# Side-chain chemistry at a helical site on a Streptomyces GPP34 family phosphoprotein

This site on a Streptomyces GPP34 family phosphoprotein mixes aromatic and aliphatic side chains with arginines and lysines. A binder must cover the nonpolar surface while accommodating the positive charges around it. No design here has been made or assayed, and all structures and binding effects are predictions.

Target sequence: MSEPRSSTSPRILGIYLNDHLAGATAGTQLARRTAREHRQAPFGGDLEDLAVQIMEDRQALLTVMADLEVPVRRYKVYGGWLGEKAGRLKPNGRLRRRSGLSTVLELESLRIGVEGKALLWHSLLAAAGEDPRLDPDRLTELLDRARRQRATLASLHETAATTMFSPGRTEPREAVVGT

Starting 65-residue minibinder: SFEELKNWLYNQMVRLKKEFKEFAAEELEGMKAQGASEEAKKFSKAIAEIFIRGLSAIIEIIKNL

Predicted structure:
Amino acid sequence: MSEPRSSTSPRILGIYLNDHLAGATAGTQLARRTAREHRQAPFGGDLEDLAVQIMEDRQALLTVMADLEVPVRRYKVYGGWLGEKAGRLKPNGRLRRRSGLSTVLELESLRIGVEGKALLWHSLLAAAGEDPRLDPDRLTELLDRARRQRATLASLHETAATTMFSPGRTEPREAVVGT
Amino acid sequence: SFEELKNWLYNQMVRLKKEFKEFAAEELEGMKAQGASEEAKKFSKAIAEIFIRGLSAIIEIIKNL
Repeated sequence: MSEPRSSTSPRILGIYLNDHLAGATAGTQLARRTAREHRQAPFGGDLEDLAVQIMEDRQALLTVMADLEVPVRRYKVYGGWLGEKAGRLKPNGRLRRRSGLSTVLELESLRIGVEGKALLWHSLLAAAGEDPRLDPDRLTELLDRARRQRATLASLHETAATTMFSPGRTEPREAVVGT
Repeated sequence: SFEELKNWLYNQMVRLKKEFKEFAAEELEGMKAQGASEEAKKFSKAIAEIFIRGLSAIIEIIKNL
């Protein structure tokens, strides 16, 4: 019987899940920061809800990894955290925030991260037929939640992009961060 | 000027190190809440310490520019 077996090795699964965990770590940090920065905005509640959900989804991934006996690679977790923070080391950060560019870019990054998360859940759901440690009902709920998160981020991105490119408007005054 | 950029970067890296320590402590608390083994917790602390020492070295280099 010739079956492909190299695609199911524990080493390859560990790499896949840990790379997604690194992304989820960075995504959780970005979501929390974005929510804090926009607490006063009309959509601030949506961002707070997203940040909580994204954090819960990272915890769900950790639970799946434990169920599959896949060890967490801590250097990737800490590297993911640092990678998100390193992207903030730009001298023109205040200019980007005043123009609305930071908000648009943050929402784009969050949307990309949520899409990757949806692909992760979809991949695990496809594997659930072969591995009883995976719960297909739970994975379906996580996938549906990621799709709703994507829809929310798409709506917020449209609003943010429209505001940033509105002709003739006076740009909002910068939130007083350094006063 | 170069001095202004150097001081800005120094302050950013000092803040980054502080925030990383807070994140690593938060992660350890999450591991405790999930019942992680003592070995797993010790390893996480060791890896975090390597990162902290690296950040400290970078800060020292910037300080001496």

All edits are in the binder. Each design is compared with the baseline, the best design so far.

## The aromatic center and its charged rim

The first design, p.Met13Tyr/p.Ala24Phe, replaces a methionine grazing target Leu89 and an alanine against target Tyr78. Incorporating these edits is predicted to reduce affinity. Both new rings pack on those same partners, but binder Phe20 loses target Leu82 and binder Phe51 loses target Tyr75, suggesting that neighboring packing is disturbed.

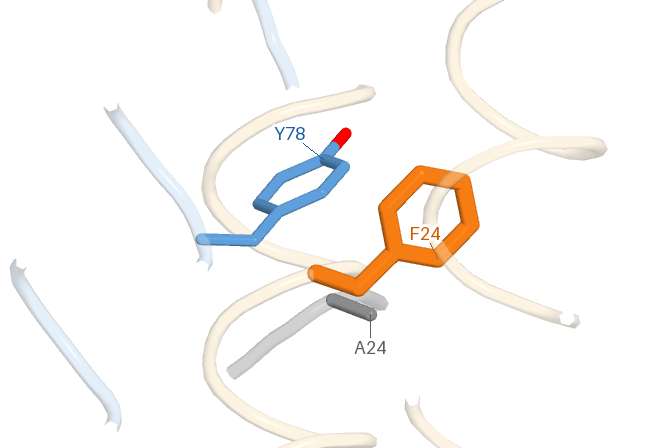
The p.Ala24Phe edit beside target Tyr78, with the old side chain gray, the new one orange and target residues blue. Only one of the repeated predictions is pictured each time, with dashes for its possible hydrogen bonds; some don't hold up in repeat predictions, and the text doesn't count them.

In p.Phe20Trp/p.Met31Glu, the original phenylalanine contacts target Tyr78, Trp81 and Leu82, and the methionine contacts target Arg74. The predicted binding outcome is a large loss. No reliable pose emerges; the larger indole may fit poorly, although Glu31 could also contribute.

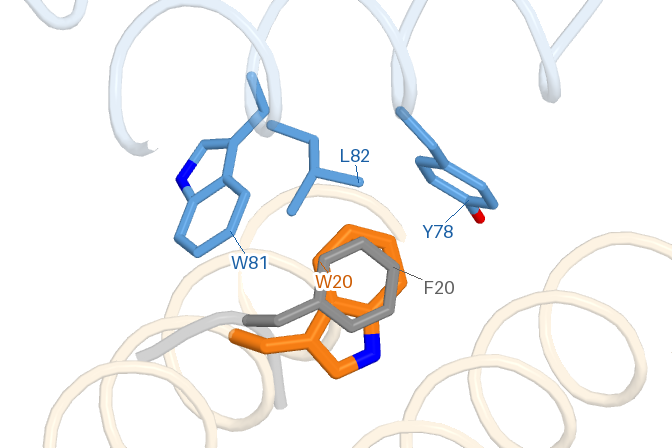
The p.Phe20Trp edit with target Tyr78, Trp81 and Leu82.

The design p.Glu19Asp/p.Phe23Asp/p.Ile47Val alters residues lying against target Trp81 (Glu19), Thr25, Val77, Tyr78 and Trp81 (Phe23), and Arg74, Tyr75 and Tyr78 (Ile47). Due to these edits, the modelled interaction is severely undermined. The binder's placement is uncertain, plausibly because a carboxylate replaces a well-packed ring while the other side chains shorten.

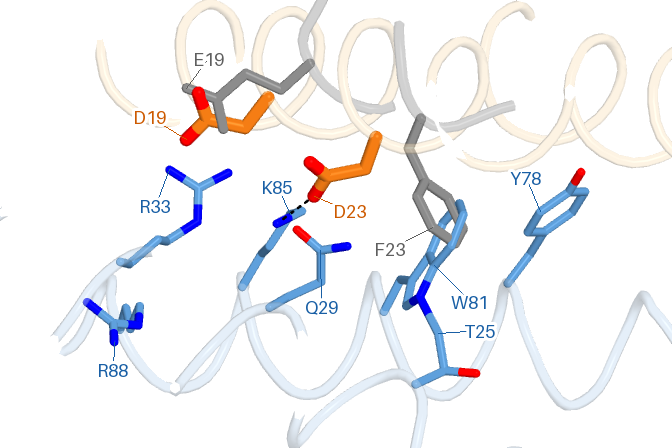
The p.Phe23Asp/p.Glu19Asp edits with target Thr25, Gln29, Arg33, Tyr78, Trp81, Lys85 and Arg88.

With p.Leu5Ile/p.Glu26Arg, the affected residues are a leucine brushing target Pro91 and a glutamate salt-bridged to target Arg32. This binder is a weaker predicted hit than the baseline. Ile5 has no steady contact, and Arg26 sits near Arg32, where repulsion probably outweighs a new bridge from binder Glu19 to target Lys85.

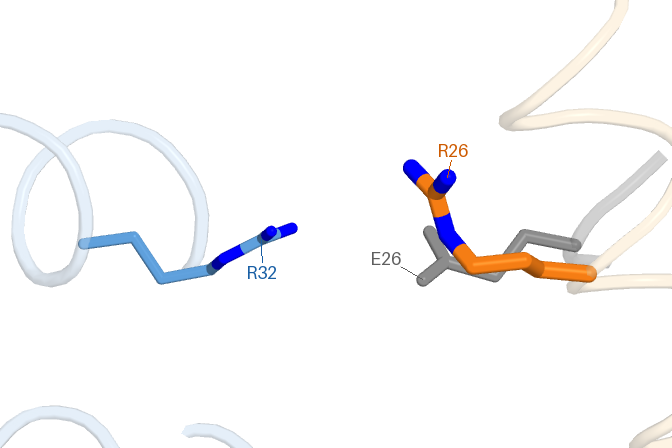
The p.Glu26Arg edit beside target Arg32.

Next, p.Leu5Phe/p.Glu27Asp/p.Phe51Leu changes the same leucine, a glutamate bridging target Arg58 and Arg74, and a ring against target Tyr75, Tyr78, Gly79 and Leu82. Introduce these edits and the prediction is a steep decline in binding. Phe5 finds no steady partner, Asp27 keeps Arg74 and hydrogen-bonds to Tyr78 but loses Arg58, and Leu51 retains only Tyr78 and Leu82. Shorter reach at positions 27 and 51 is a likely cause.

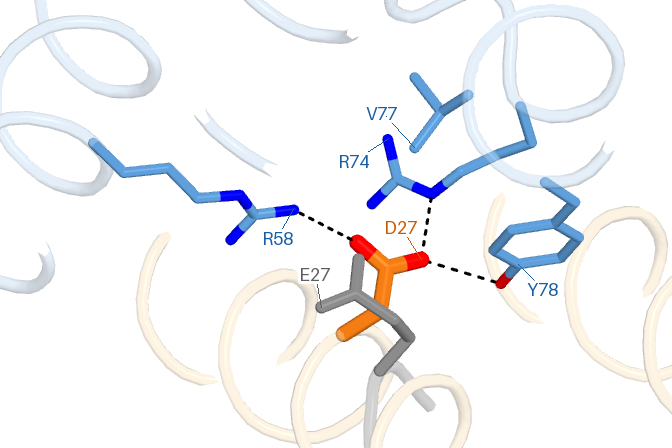
The p.Glu27Asp edit with target Arg58, Arg74, Val77 and Tyr78.

## Around target Trp81 and Lys85

In p.Leu16Ile/p.Leu55Ile, both leucines initially touch target Leu82, with Leu16 also on target Trp81 and Lys85. Incorporating the pair is predicted to boost affinity, and this design becomes the baseline. Ile16, Ile55 and binder Phe20 all loosen or lose contact with Leu82. Meanwhile binder Leu9 gains target Leu89 and binder Glu19 bridges to Lys85, so a small repositioning may explain the gain.

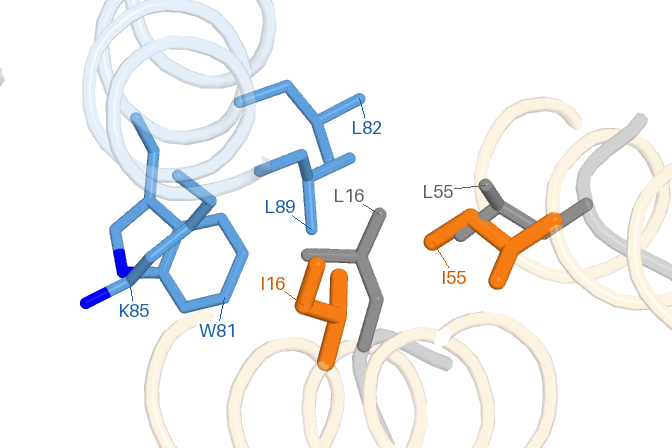
The p.Leu16Ile/p.Leu55Ile edits with target Trp81, Leu82, Lys85 and Leu89.

The design p.Leu9Ser/p.Glu19Asp/p.Glu27Arg edits the leucine on target Leu89, the glutamate on target Trp81 and Lys85, and the glutamate bridging target Arg58 and Arg74. Relative to the baseline, the computed outcome is a large loss. No pose is dependable, though placing arginine between arginines is a plausible liability.

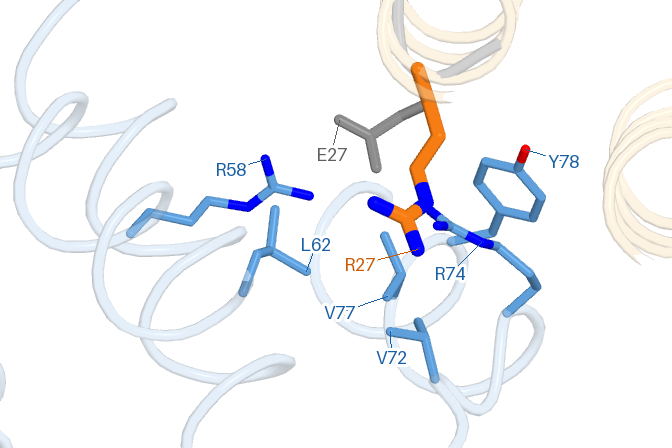
The p.Glu27Arg edit, overlaid on the earlier pose, with target Arg58, Leu62, Val72, Arg74, Val77 and Tyr78.

In p.Leu5Gln/p.Glu19Pro, the outgoing leucine rests on target Pro91, and the glutamate lies on target Trp81 while pairing with Lys85. With these edits, the predicted interaction is greatly weakened. The complex cannot be placed with confidence; proline removes the charge and may distort the first helix.

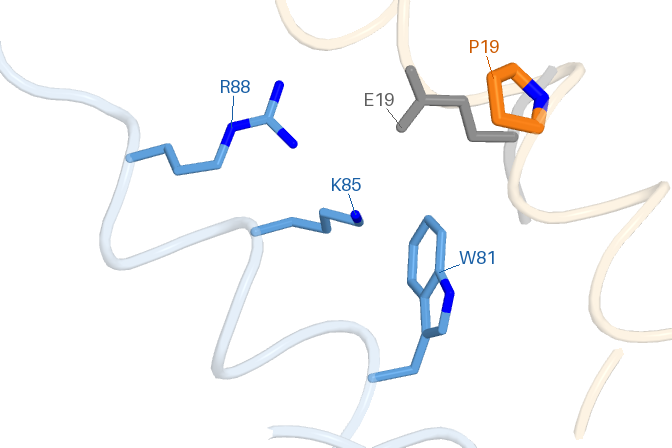
The p.Glu19Pro edit, overlaid on the earlier pose, with target Trp81, Lys85 and Arg88.

The pair p.Ile16Phe/p.Phe23Tyr enlarges a residue against target Trp81 and Lys85 and another against target Thr25, Val77, Tyr78 and Trp81. The resulting binder is a far weaker predicted hit. Its pose is unresolved, and either the added ring or the added hydroxyl could disrupt the fit around Trp81.

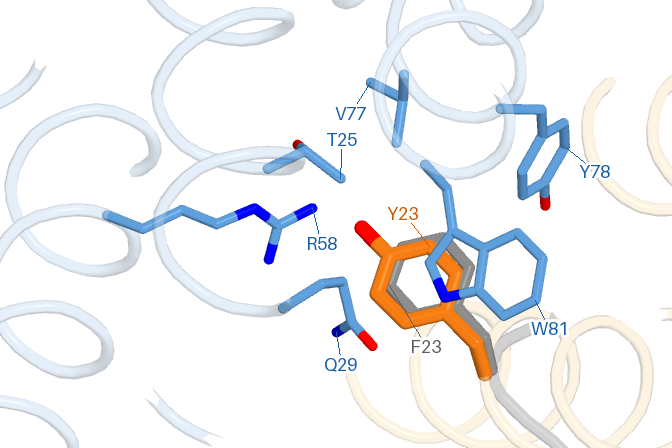
The p.Phe23Tyr edit, overlaid on the earlier pose, with target Thr25, Gln29, Arg58, Val77, Tyr78 and Trp81.

## Target Tyr78 and the flanking surfaces

Before p.Gln12Glu/p.Ala24Tyr/p.Ser44Asp, Gln12 contacts target Leu89, Ala24 contacts target Tyr78, and Ser44 lies against target Arg74 while hydrogen-bonding to Tyr78. Introduce these edits and modelled binding improves, so all are carried forward. Glu12 adds a salt bridge to target Arg88, Asp44 keeps the serine's contacts and adds packing on Tyr78, and Tyr24 only skims that ring. The acids probably suit this basic surface, though no edit is isolated.

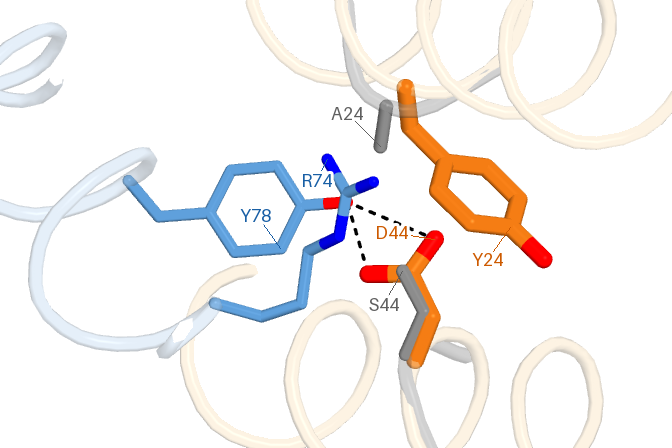
The p.Ser44Asp/p.Ala24Tyr edits with target Arg74 and Tyr78.

The design p.Glu27Met/p.Asp44Glu replaces the acid bridging target Arg58 and Arg74 and the acid against target Arg74 and Tyr78. Incorporating both edits is expected to reduce affinity sharply. Glu44 bridges to Arg74, but Met27 merely packs there, and binder Leu9, Met31 and Phe51 lose contacts. The new bridge apparently cannot compensate for those lost at position 27.

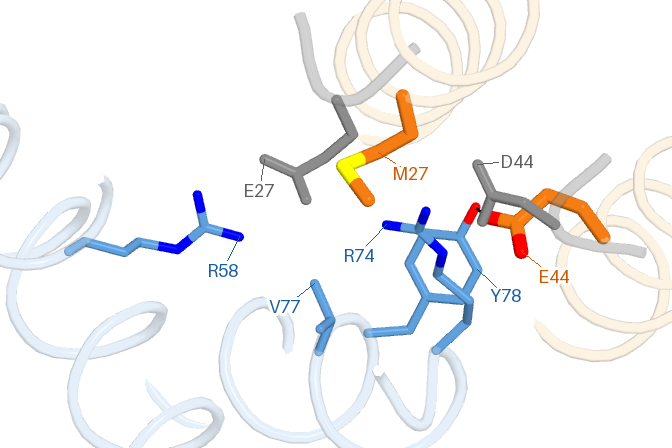
The p.Glu27Met/p.Asp44Glu edits with target Arg58, Arg74, Val77 and Tyr78.

In p.Ile16Leu/p.Phe20Met, both original residues touch target Trp81, with Ile16 also on Lys85 and Phe20 on Tyr78. The predicted outcome is a wash, and the baseline stands. Leu16 regains target Leu82, while Met20 keeps only Trp81. Gains by binder Tyr24 on Tyr78 and Asp44 on target Arg74 may offset the lost bridges of binder Glu12 and Glu19.

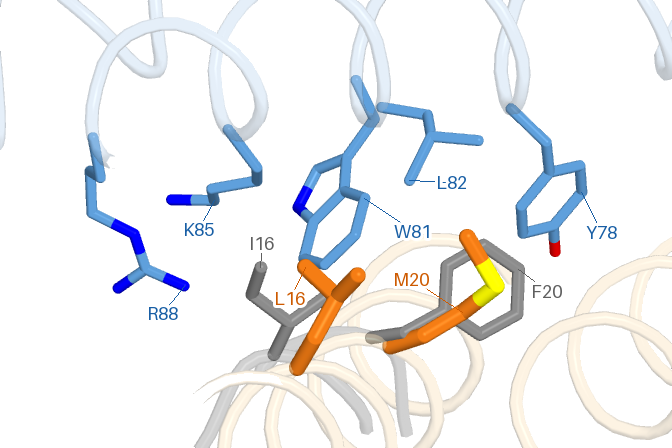
The p.Ile16Leu/p.Phe20Met edits with target Tyr78, Trp81, Leu82, Lys85 and Arg88.

The pair p.Met13Val/p.Gln34Met changes residues that only graze the target, Met13 at Leu89 and Gln34 at Gln59, Leu62 and Thr63. Due to these edits, the computed interaction is reinforced, giving a new baseline. Val13 has no steady contact, while Met34 packs on Leu62. This nonpolar contact is a plausible source of the gain, although Val13 may contribute.

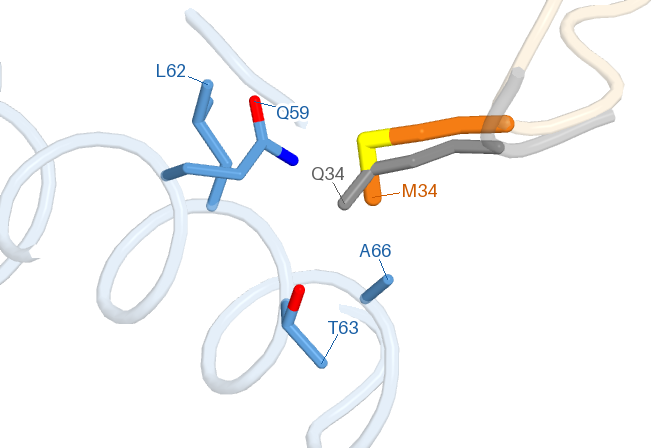
The p.Gln34Met edit with target Gln59, Leu62, Thr63 and Ala66.

## The binder's phenylalanines and their neighbors

In p.Phe23Tyr/p.Phe51Leu, Phe23 starts against target Thr25, Val77, Tyr78 and Trp81, and Phe51 against target Tyr75, Tyr78, Gly79 and Leu82. This binder is a much weaker predicted hit than the baseline. Tyr23 loses Thr25, Leu51 loses Tyr75 and Gly79, and binder Leu9, Met34 and Ala48 also lose contacts, suggesting a poorer fit across the interface.

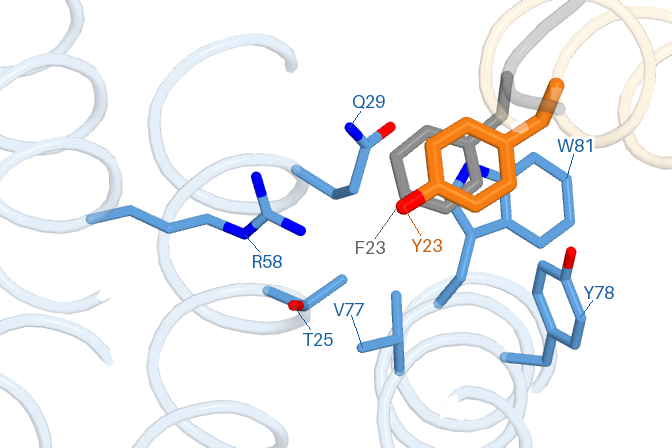
The p.Phe23Tyr edit with target Thr25, Gln29, Arg58, Val77, Tyr78 and Trp81.

The design p.Glu12Asp/p.Arg15Glu/p.Phe23Arg alters the acid paired with target Arg88, an arginine near that same positive charge, and the ring against target Val77, Tyr78 and Trp81. Introduce these edits and predicted binding falls steeply. No credible pose remains. Any relief of repulsion at position 15 may be overwhelmed by putting a charge in the nonpolar site at position 23.

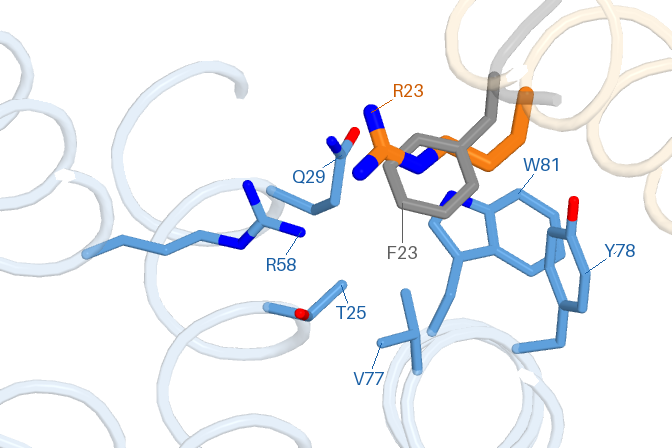
The p.Phe23Arg edit with target Thr25, Gln29, Arg58, Val77, Tyr78 and Trp81.

With p.Phe20Tyr/p.Asp44Leu, the old residues are a ring on target Tyr78 and Trp81 and an acid against target Arg74 that hydrogen-bonds to Tyr78. Incorporating the pair is predicted to reduce affinity greatly. The pose is uncertain, but leucine cannot make that hydrogen bond, and tyrosine, like tryptophan earlier, may be too large at position 20.

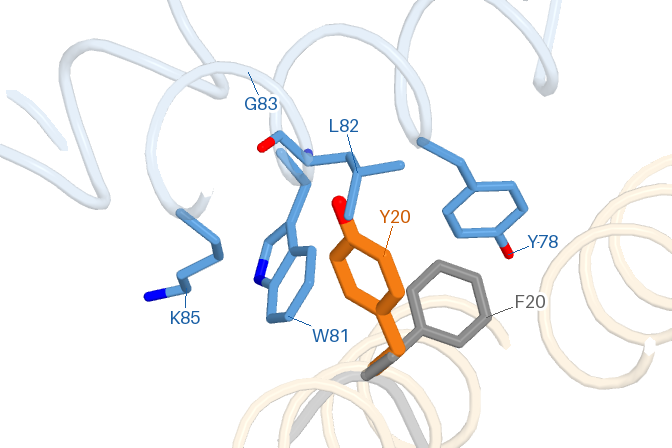
The p.Phe20Tyr edit, overlaid on the earlier pose, with target Tyr78, Trp81, Leu82, Gly83 and Lys85.

In p.Glu12Ala/p.Glu19Ile/p.Phe23Tyr, Glu12 initially bridges to target Arg88, Glu19 bridges to target Lys85 and Arg88, and Phe23 contacts target Thr25, Val77, Tyr78 and Trp81. The modelled binding outcome is a large loss. Ala12 only brushes target Leu89, and Ile19 packs on Trp81 and Lys85 without charge pairing. Tyr23 hydrogen-bonds to target Arg58 but leaves Thr25 and Val77, so lost bridges and lost packing probably both matter.

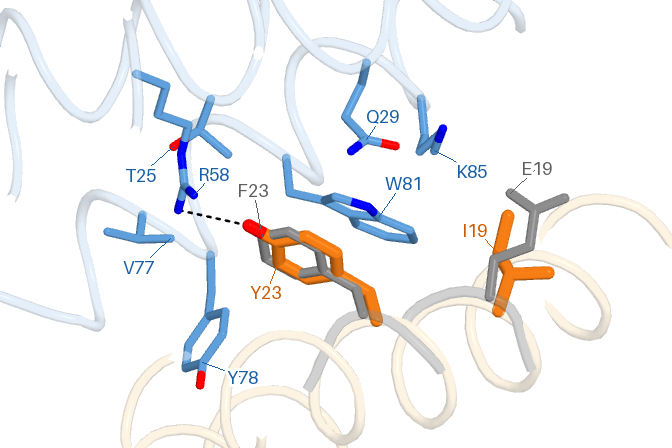
The p.Phe23Tyr/p.Glu19Ile edits with target Thr25, Gln29, Arg58, Val77, Tyr78, Trp81 and Lys85.

## The interface as a whole

The best design carries p.Gln12Glu/p.Met13Val/p.Leu16Ile/p.Ala24Tyr/p.Gln34Met/p.Ser44Asp/p.Leu55Ile. It is predicted to bind far better than the starting design, with a confidently modelled interface.

Final sequence: SFEELKNWLYNEVVRIKKEFKEFYAEELEGMKAMGASEEAKKFDKAIAEIFIRGISAIIEIIKNL

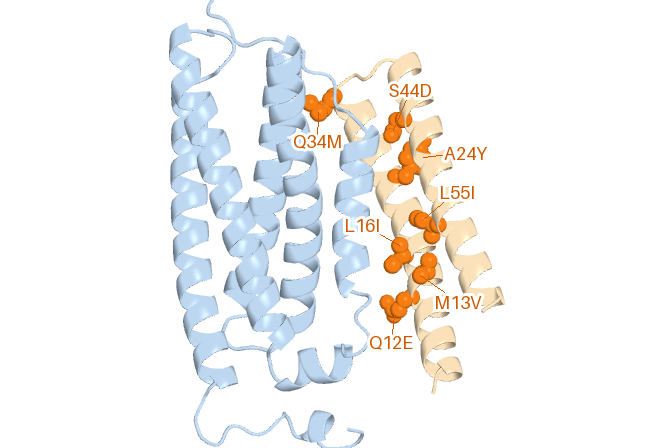
The final complex, with the target pale blue, the binder pale orange and side chains that differ from the start shown as orange spheres.

The predictions favor a nonpolar center around target Tyr78 and Trp81, supplied by binder Phe23, Phe51, Ile47, Ile16 and Phe20. Methionine appears tolerable at position 20, at least alongside Leu16. At the edges, binder Trp8 and Leu9 cover target Leu89, and Met34 reaches target Leu62.

Around that center, they favor acids: binder Glu27 for target Arg58 and Arg74, Glu26 for Arg32, Glu12 for Arg88, and Glu19 for Lys85 and Arg88. Binder Asp44 supplies a hydrogen bond to target Tyr78.

Because edits always occur together, individual assignments remain inferences. The predictions argue against a hydroxyl or charge at binder position 23, larger rings at 20, leucine at 51, proline at 19, arginine at 26, and shortening, neutralizing or reversing the charge of Glu27.